Antibody replacements against a Mesorhizobium DUF982 protein

The target is a DUF982 domain-containing protein from Mesorhizobium: MHWFNPPVSVKTDRPGRTYGVNHVEGAAEEFMKWPNRGPKWKIQACVDAFEDRVTPQDVRAAFEAAAEEEGML

The starting antibody Fv, numbered sequentially along each chain, is: VH: QVQLVQSGAEVKKPGASVKVSCKASGYTLTDHYMHWVRQAPGQGLEWVGWINPNSGSTFYAQKFRGRVTMTRDTSISTAYMELSRLRSDDTAVYYCAREDSDDGGYYLAYWGRGTLVTVSS VL: QAVLTQPPSVSGAPGQRVTISCTGSSSNSGGLLFVHWYQQLPGTAPKLLIYGDNNRPSGVPDRFSGSKSGTSASLAITGLQAEDEADYYCQSPDLSLLEKVFGGGTQLTVL

The two are predicted to dock like this:
Amino acid sequence: MHWFNPPVSVKTDRPGRTYGVNHVEGAAEEFMKWPNRGPKWKIQACVDAFEDRVTPQDVRAAFEAAAEEEGML
Amino acid sequence: QVQLVQSGAEVKKPGASVKVSCKASGYTLTDHYMHWVRQAPGQGLEWVGWINPNSGSTFYAQKFRGRVTMTRDTSISTAYMELSRLRSDDTAVYYCAREDSDDGGYYLAYWGRGTLVTVSS
Amino acid sequence: QAVLTQPPSVSGAPGQRVTISCTGSSSNSGGLLFVHWYQQLPGTAPKLLIYGDNNRPSGVPDRFSGSKSGTSASLAITGLQAEDEADYYCQSPDLSLLEKVFGGGTQLTVL
Repeated sequence: MHWFNPPVSVKTDRPGRTYGVNHVEGAAEEFMKWPNRGPKWKIQACVDAFEDRVTPQDVRAAFEAAAEEEGML
Repeated sequence: QVQLVQSGAEVKKPGASVKVSCKASGYTLTDHYMHWVRQAPGQGLEWVGWINPNSGSTFYAQKFRGRVTMTRDTSISTAYMELSRLRSDDTAVYYCAREDSDDGGYYLAYWGRGTLVTVSS
Repeated sequence: QAVLTQPPSVSGAPGQRVTISCTGSSSNSGGLLFVHWYQQLPGTAPKLLIYGDNNRPSGVPDRFSGSKSGTSASLAITGLQAEDEADYYCQSPDLSLLEKVFGGGTQLTVL
């Protein structure tokens, strides 16, 4: 796993439930579920981390920004 | 106990449409995505897409876009998949499957028994 | 056109260990995400066997195990039994298609 810290707590499609996302693999799967995919939706950051072009912590930052834009924080 | 009960087998002619149902019991339909997966005779599993029953949002595999529509009726805890402009290579068993999730990602934890759709002239 | 490659068939004798590989294709720029394994007994629906690379759901015997390294995942079955004769599918998301992808399936024969 490509771990990052601290976890990003995101809403699920289940009311009142959140998940703490703490690795690039989990972030990628959340990106895939989000329907709006605004300008900050950057699943490419996950691909770049798998290829060691960015760090897992860079993915965390991109993921958190995309989650906020999607209304999932 | 979670159960997914699918509608019965269908025989269709090329050019027709089919709508398969999947009734969920033992859980609240809107708490989990529902996926559809098909399997042609003697072939492997092929993912068709998912529906979020809470919002009605959908995502379809590229191969099926323009021909598949997934819907649900939350009042009777039922998901539907409709495939239009049928052709002989759409003959398959169509499964509904409930998505579960945890720290191990998103996986298909419970499956219906399948609905055979046969397309022949 | 992402592909998860599995051997078409594997075989083993009762009591032996077999492995089934699942390898991501070069058509993805990313590695494998979580890999899930499904067992399909003849004439039945698929059943979840392993999820999240190596997690075993309740009711699945501990002789089934999963692992992942790089772009390759493996299902191992130890203490092979006749009832293990089935088709096995790996599944993982494809980041370029944004789709779930199944491997082609592996037919396990118990000799």

All structures here come from models, and all effects on binding are predicted from them rather than measured.

Q: What does light G30N, in CDR-L1, do to predicted binding?

A: It is essentially unchanged, so the starting design remains the parent. Glycine only grazes target F50 and E51, while asparagine rests against F50. The extra contact with this helix brings no evident benefit.

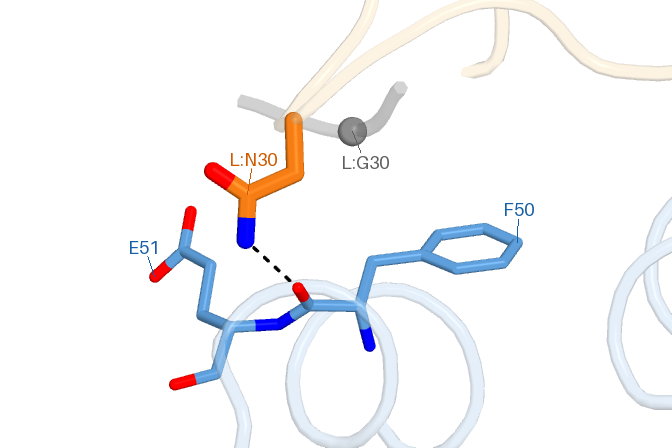
Light G30N is shown near target F50 and E51, with the old binder laid onto the new pose, the old residue gray, the new one orange and the target's residues blue. Dashes in these pictures mark polar contacts in a single prediction; the description keeps to bonds found in a majority of the models.

Q: How does heavy F59E, in CDR-H2, fare?

A: Predicted binding is improved, and this mutant becomes the parent. Phenylalanine hardly reaches target R37, whereas glutamate forms a salt bridge with it. Pairing with that positive loop residue may help, though light S29 also gains a contact with target E51.

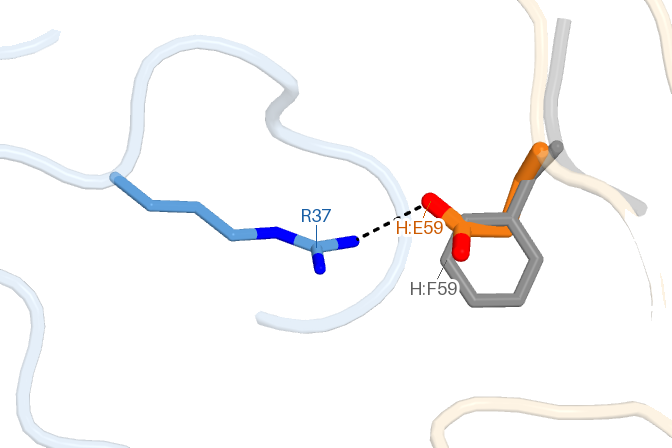
Heavy F59E is shown beside target R37.

Q: What happens when heavy Y33H, in CDR-H1, comes with light D53N, in CDR-L2?

A: The mutant scores above the parent, and both replacements are carried forward. Tyrosine lies against target K33; histidine contacts both K33 and target D13 and hydrogen-bonds to each, including a backbone bond with D13. Light 53 only brushes target M1 either way. The histidine's polar contacts look like the explanation, but this pair alone cannot assign the credit.

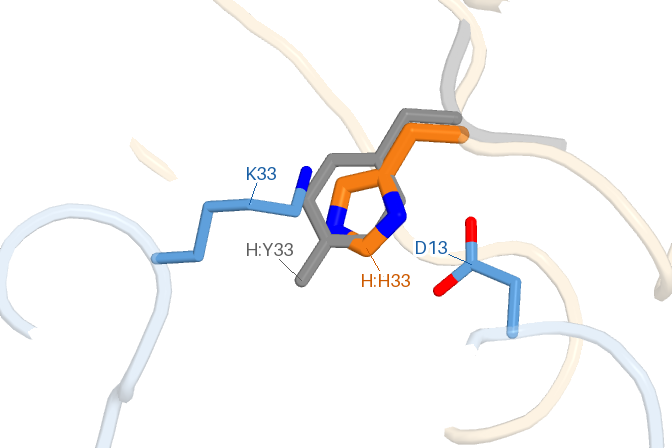
Heavy Y33H is shown with target D13 and K33.

Q: What about heavy E59F together with light K100Y, in CDR-L3?

A: Predicted binding is about the same, and the parent stays. Heavy 59 gives up its salt bridge with target R37, and light 100 trades its bridge with target E29 for packing against M32. Contacts with target K33, M32 and V47 disappear elsewhere. The tyrosine may compensate, but the contacts do not really explain why so many losses cost so little.

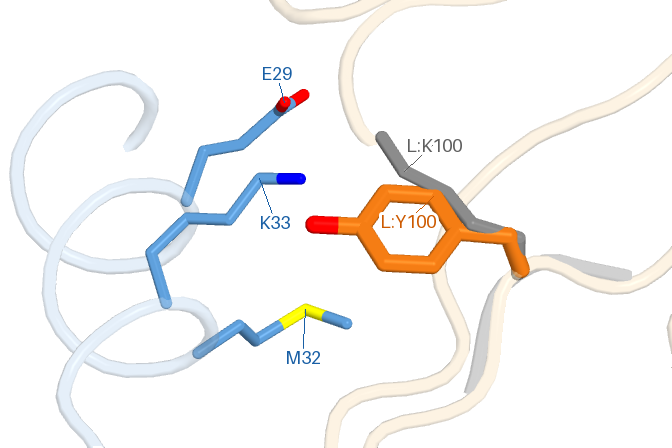
Light K100Y appears with target E29, M32 and K33.

Q: How does heavy S55T, in CDR-H2, compare with the parent?

A: It scores about level and is not kept. Neither serine nor threonine holds a lasting contact with the target, so the added methyl group presumably has nothing to engage.

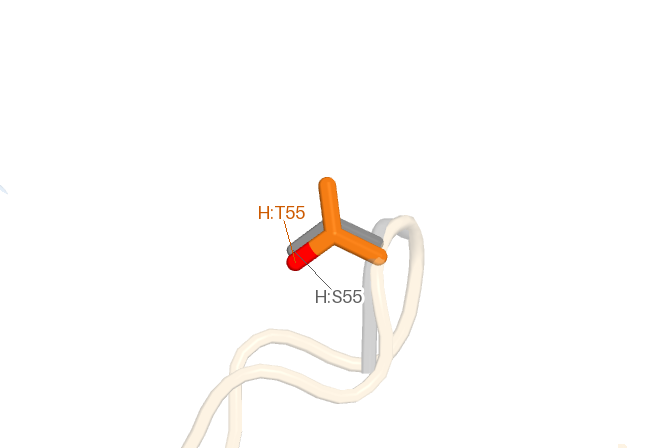
Heavy S55T is shown with no target residue near enough to draw.

Q: What follows from light K100Q?

A: Predicted binding is effectively unchanged, and lysine stays. Neutral glutamine loses the salt bridge with target E29 and only skims M32. Light F34 gains a backbone hydrogen bond with target E29, while heavy H33 loses its bond to target K33 and light L95 parts from target V47. As with tyrosine here, the lysine's charge appears dispensable.

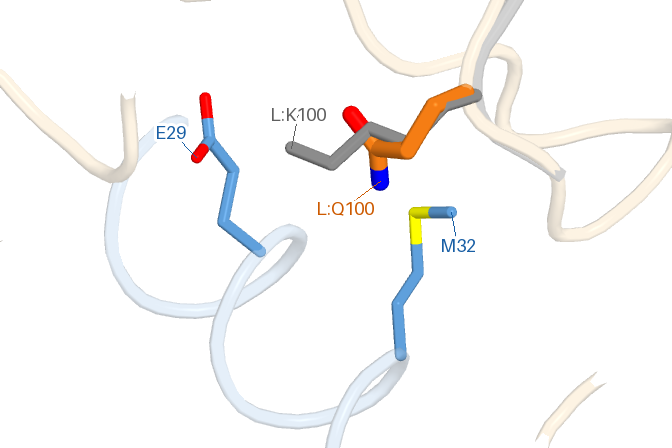
Light K100Q is shown near target E29 and M32.

Q: Where does heavy A109G, in CDR-H3, leave the design?

A: It scores much like the parent, which is retained. Neither residue makes steady contact with the target, and any added flexibility seems to matter little here.

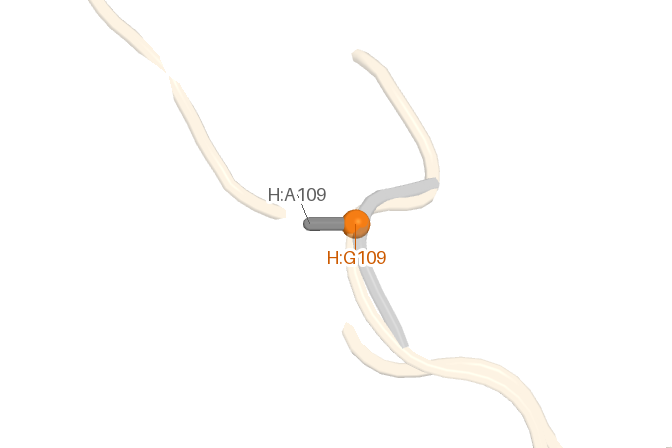
Heavy A109G appears without target residues, none being close enough.

Q: What is the effect of heavy N52D with heavy S57G, both in CDR-H2?

A: Predicted binding is greatly reduced, and the pair is dropped. The asparagine just touches target D13, and aspartate puts a negative charge beside that acidic residue. Glycine gives up serine's faint contact with target P35. Heavy W50 also leaves target M32, though light F34 gains contact with target E29. Repulsion is a plausible cause, but neither replacement is tested alone.

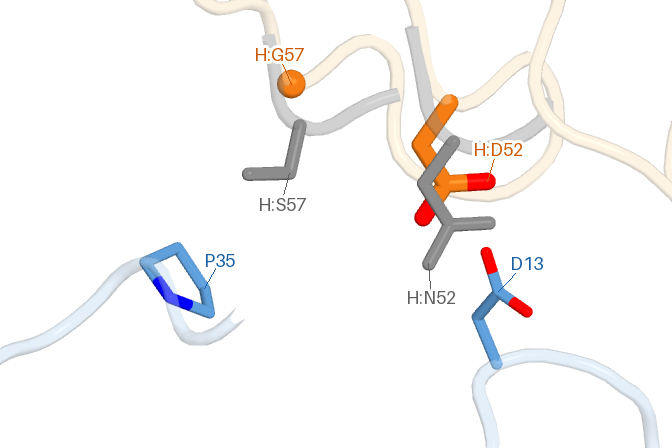
Heavy N52D and S57G are shown with target D13 and P35.

Q: How do heavy Y106E, in CDR-H3, and light F34L, in CDR-L1, do together?

A: They score far below the parent and are discarded. The tyrosine lies across target E29, E30 and K33 and hydrogen-bonds to E30. Glutamate makes a salt bridge with K33 and a backbone hydrogen bond with E29, but its charge sits near both acids, probably at a cost. The leucine keeps phenylalanine's contacts with target M1 and H23 and adds E25. Suspicion falls on heavy 106, without proof.

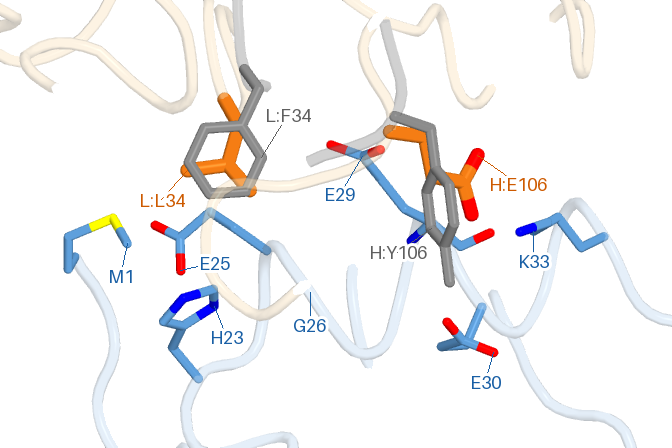
Heavy Y106E and light F34L appear with target residues including M1, H23, E25, E29, E30 and K33.

Q: What does light P93H, in CDR-L3, bring?

A: Predicted binding is sharply reduced, so proline stays. Both residues sit against target E29 and M32, but in the mutant light L95 loses target A28 and I43, and heavy W50 loses target M32. Proline restricts the backbone, so it may hold the loop in a shape that seats its neighbours; histidine may also be too bulky.

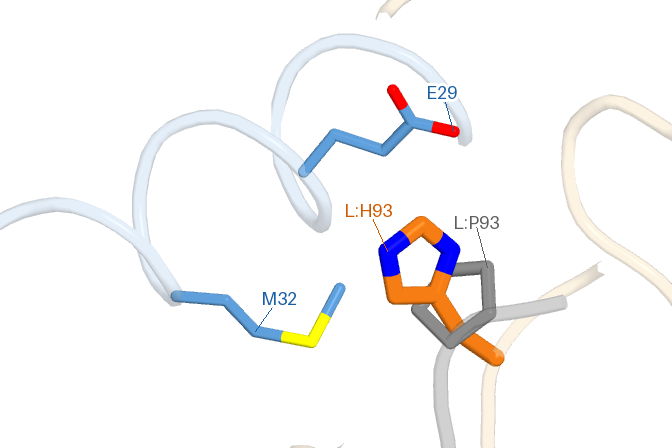
Light P93H is shown beside target E29 and M32.

Q: What comes of light N28Y, in CDR-L1, with light L95K, in CDR-L3?

A: This mutant scores far below the parent and is set aside. It cannot be placed reliably on the target, so its contacts are unknown. In the parent, light N28 has no stable contact, while light L95 nestles among target A28, M32, I43, V47 and F50. Burying a charge in that hydrophobic patch is the likelier problem, although the tyrosine could contribute.

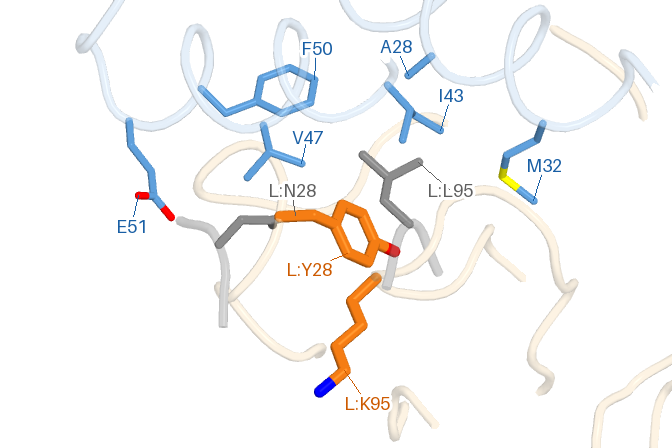
Light L95K and N28Y are laid onto the parent's pose, with target A28, M32, I43, V47, F50 and E51.

Q: How does heavy D31N, in CDR-H1, turn out?

A: Predicted binding hardly moves, and the parent stands. Asparagine still leans on target R14 but lacks aspartate's salt bridge with it. Heavy H33 also loses its bond to target K33, and light L95 its contact with target I43. The bridge apparently adds little, as is common where water competes for the charges.

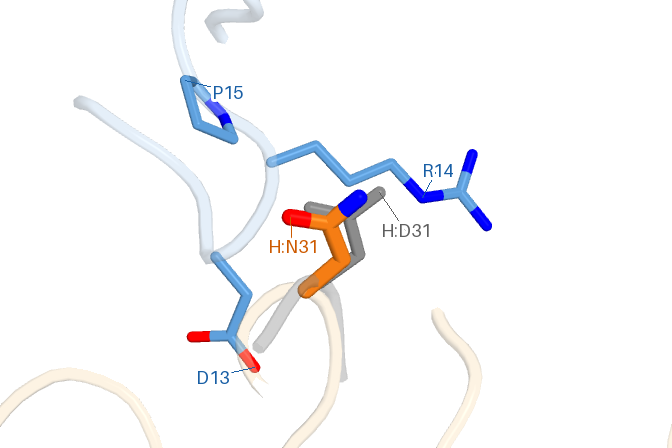
Heavy D31N appears with target D13, R14 and P15.

Q: And light L98D, in CDR-L3?

A: Predicted binding is reduced, so leucine is retained. Leucine rests on target W41, whereas aspartate pairs with target R37, and heavy E59 loses its own bridge to that arginine. Heavy W50 and light L95 also lose contact with target M32 and V47, respectively. The mutant seems to sacrifice hydrophobic packing merely to exchange one salt bridge for another.

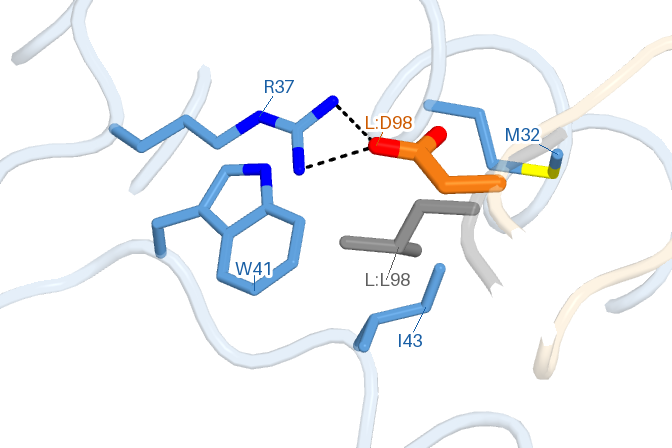
Light L98D is shown with target M32, R37, W41 and I43.

Q: What happens with heavy D102E and heavy Y106I, both in CDR-H3?

A: The pair scores far below the parent, and neither is kept. At heavy 102, a glancing contact with target Y19 gives way to a salt bridge with target R17. Isoleucine still meets target E29 and K33, with a backbone hydrogen bond to E29, but loses tyrosine's packing and hydrogen bond with E30. Both mutants lacking heavy Y106 fare badly, which suggests it matters, though each carries a second replacement.

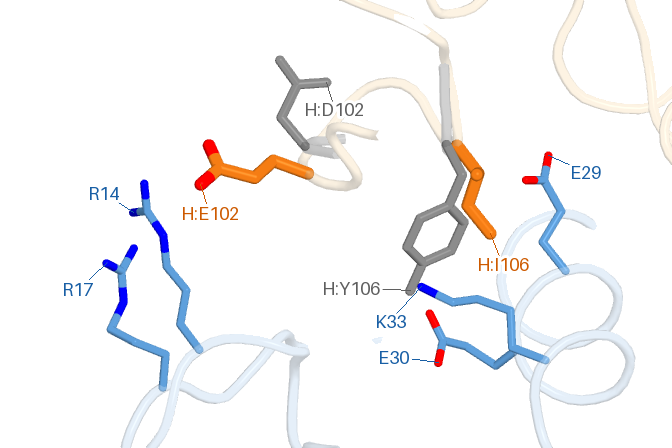
Heavy Y106I and D102E appear with target R14, R17, E29, E30 and K33.

Q: What does heavy S101G, in CDR-H3, do?

A: Predicted binding is improved, making this the new parent. Neither residue steadily touches the target, but neighbouring heavy D102 now settles against target Y19 and forms a backbone hydrogen bond with it. Light F34 also reaches target E25, while heavy H33 stops packing against target K33. Glycine may allow a backbone shape that brings the loop onto the target's strand.

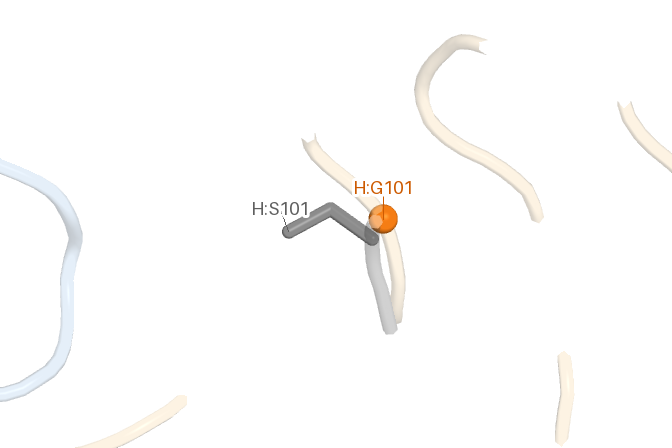
Heavy S101G is shown with no target residue within drawing range.

Q: How does heavy H33Y compare?

A: It scores below the parent, so histidine stays. Tyrosine touches target D13 and K33 but makes none of histidine's hydrogen bonds to them, and light L33 loses target E25. This reversal isolates heavy 33 and supports the idea that these charged residues favor a compact hydrogen-bonding partner.

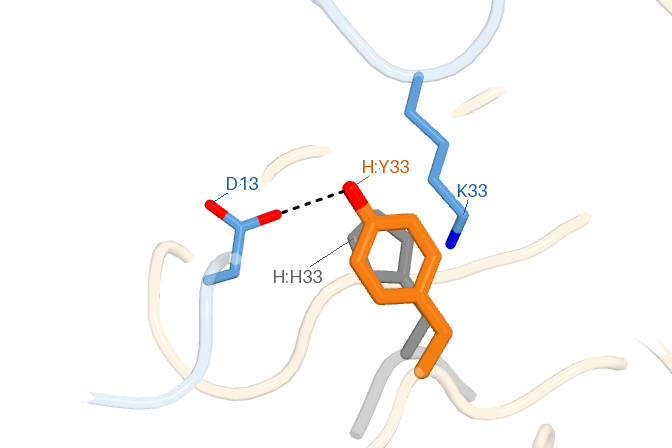
Heavy H33Y is shown with target D13 and K33.

Q: What is the result of light F34Y?

A: Predicted binding is about unchanged, and the parent is kept. Both rings lie against target M1 and H23. Tyrosine adds a hydrogen bond to H23 but loses contact with target E25, and the two changes may offset each other.

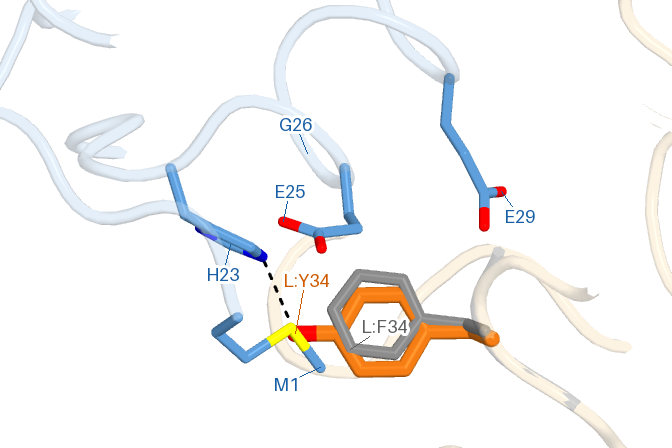
Light F34Y appears with target M1, H23, E25, G26 and E29.

Q: What about light L33V, in CDR-L1?

A: It scores roughly level with the parent and is not adopted. Leucine spans target E25 and F50, while the shorter valine reaches only E25. New contacts of light F34 with target E29 and light L98 with target I43 may make up the difference.

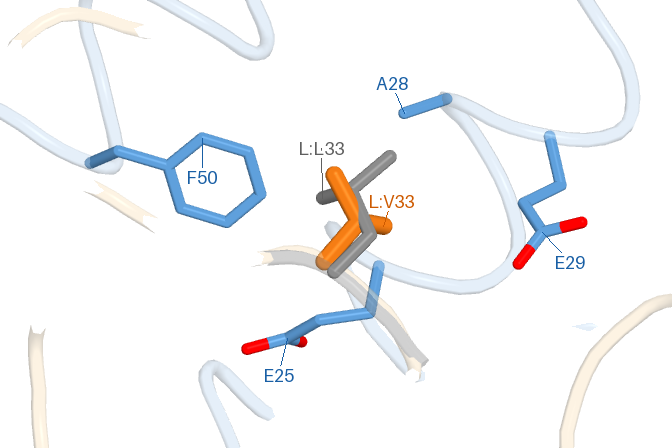
Light L33V is shown with target E25, A28, E29 and F50.

The best design overall carries heavy Y33H, F59E and S101G with light D53N. Its predicted binding is greatly improved over the start, and its interface is modelled with confidence.

Its sequence is: VH: QVQLVQSGAEVKKPGASVKVSCKASGYTLTDHHMHWVRQAPGQGLEWVGWINPNSGSTEYAQKFRGRVTMTRDTSISTAYMELSRLRSDDTAVYYCAREDGDDGGYYLAYWGRGTLVTVSS VL: QAVLTQPPSVSGAPGQRVTISCTGSSSNSGGLLFVHWYQQLPGTAPKLLIYGNNNRPSGVPDRFSGSKSGTSASLAITGLQAEDEADYYCQSPDLSLLEKVFGGGTQLTVL

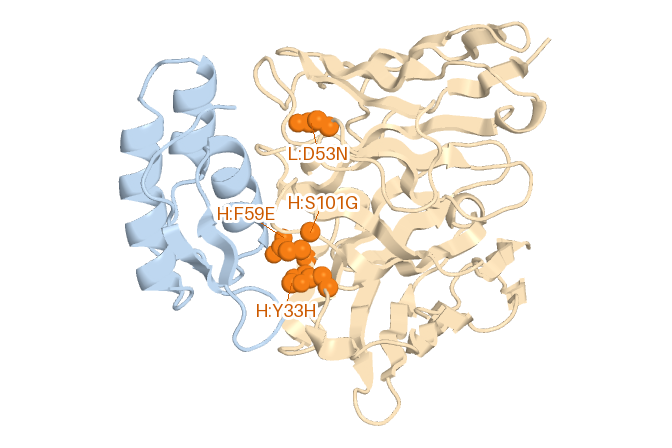
The whole final complex is shown with the target pale blue, the binder pale orange and the side chains that differ from the start as orange spheres.

Against this target, the predictions favor hydrophobic side chains in CDR-L3: leucine at light 95 for target A28, M32, V47 and F50, leucine at light 98 for target W41, and proline at light 93, probably to position the loop. On the charged surface, they favor histidine at heavy 33, bonding to target D13 and K33, and tyrosine at heavy 106, across target E29, E30 and K33. The evidence for light 95 and heavy 106 comes from paired replacements. Heavy W50 and E99 also engage target K33 but are untested.

The predictions further favor glycine at heavy 101, which seems to help heavy D102 meet target Y19, and, less consistently, glutamate at heavy 59 facing target R37. They tolerate conservative replacements at light 33 and 34 and loss of charge at heavy 31 or light 100. They argue against charge at light 95 or 98, histidine at light 93, and probably new acids at heavy 52 or 106, beside the target's own. A new salt bridge is no assurance of better predicted binding when it comes at the expense of existing contacts.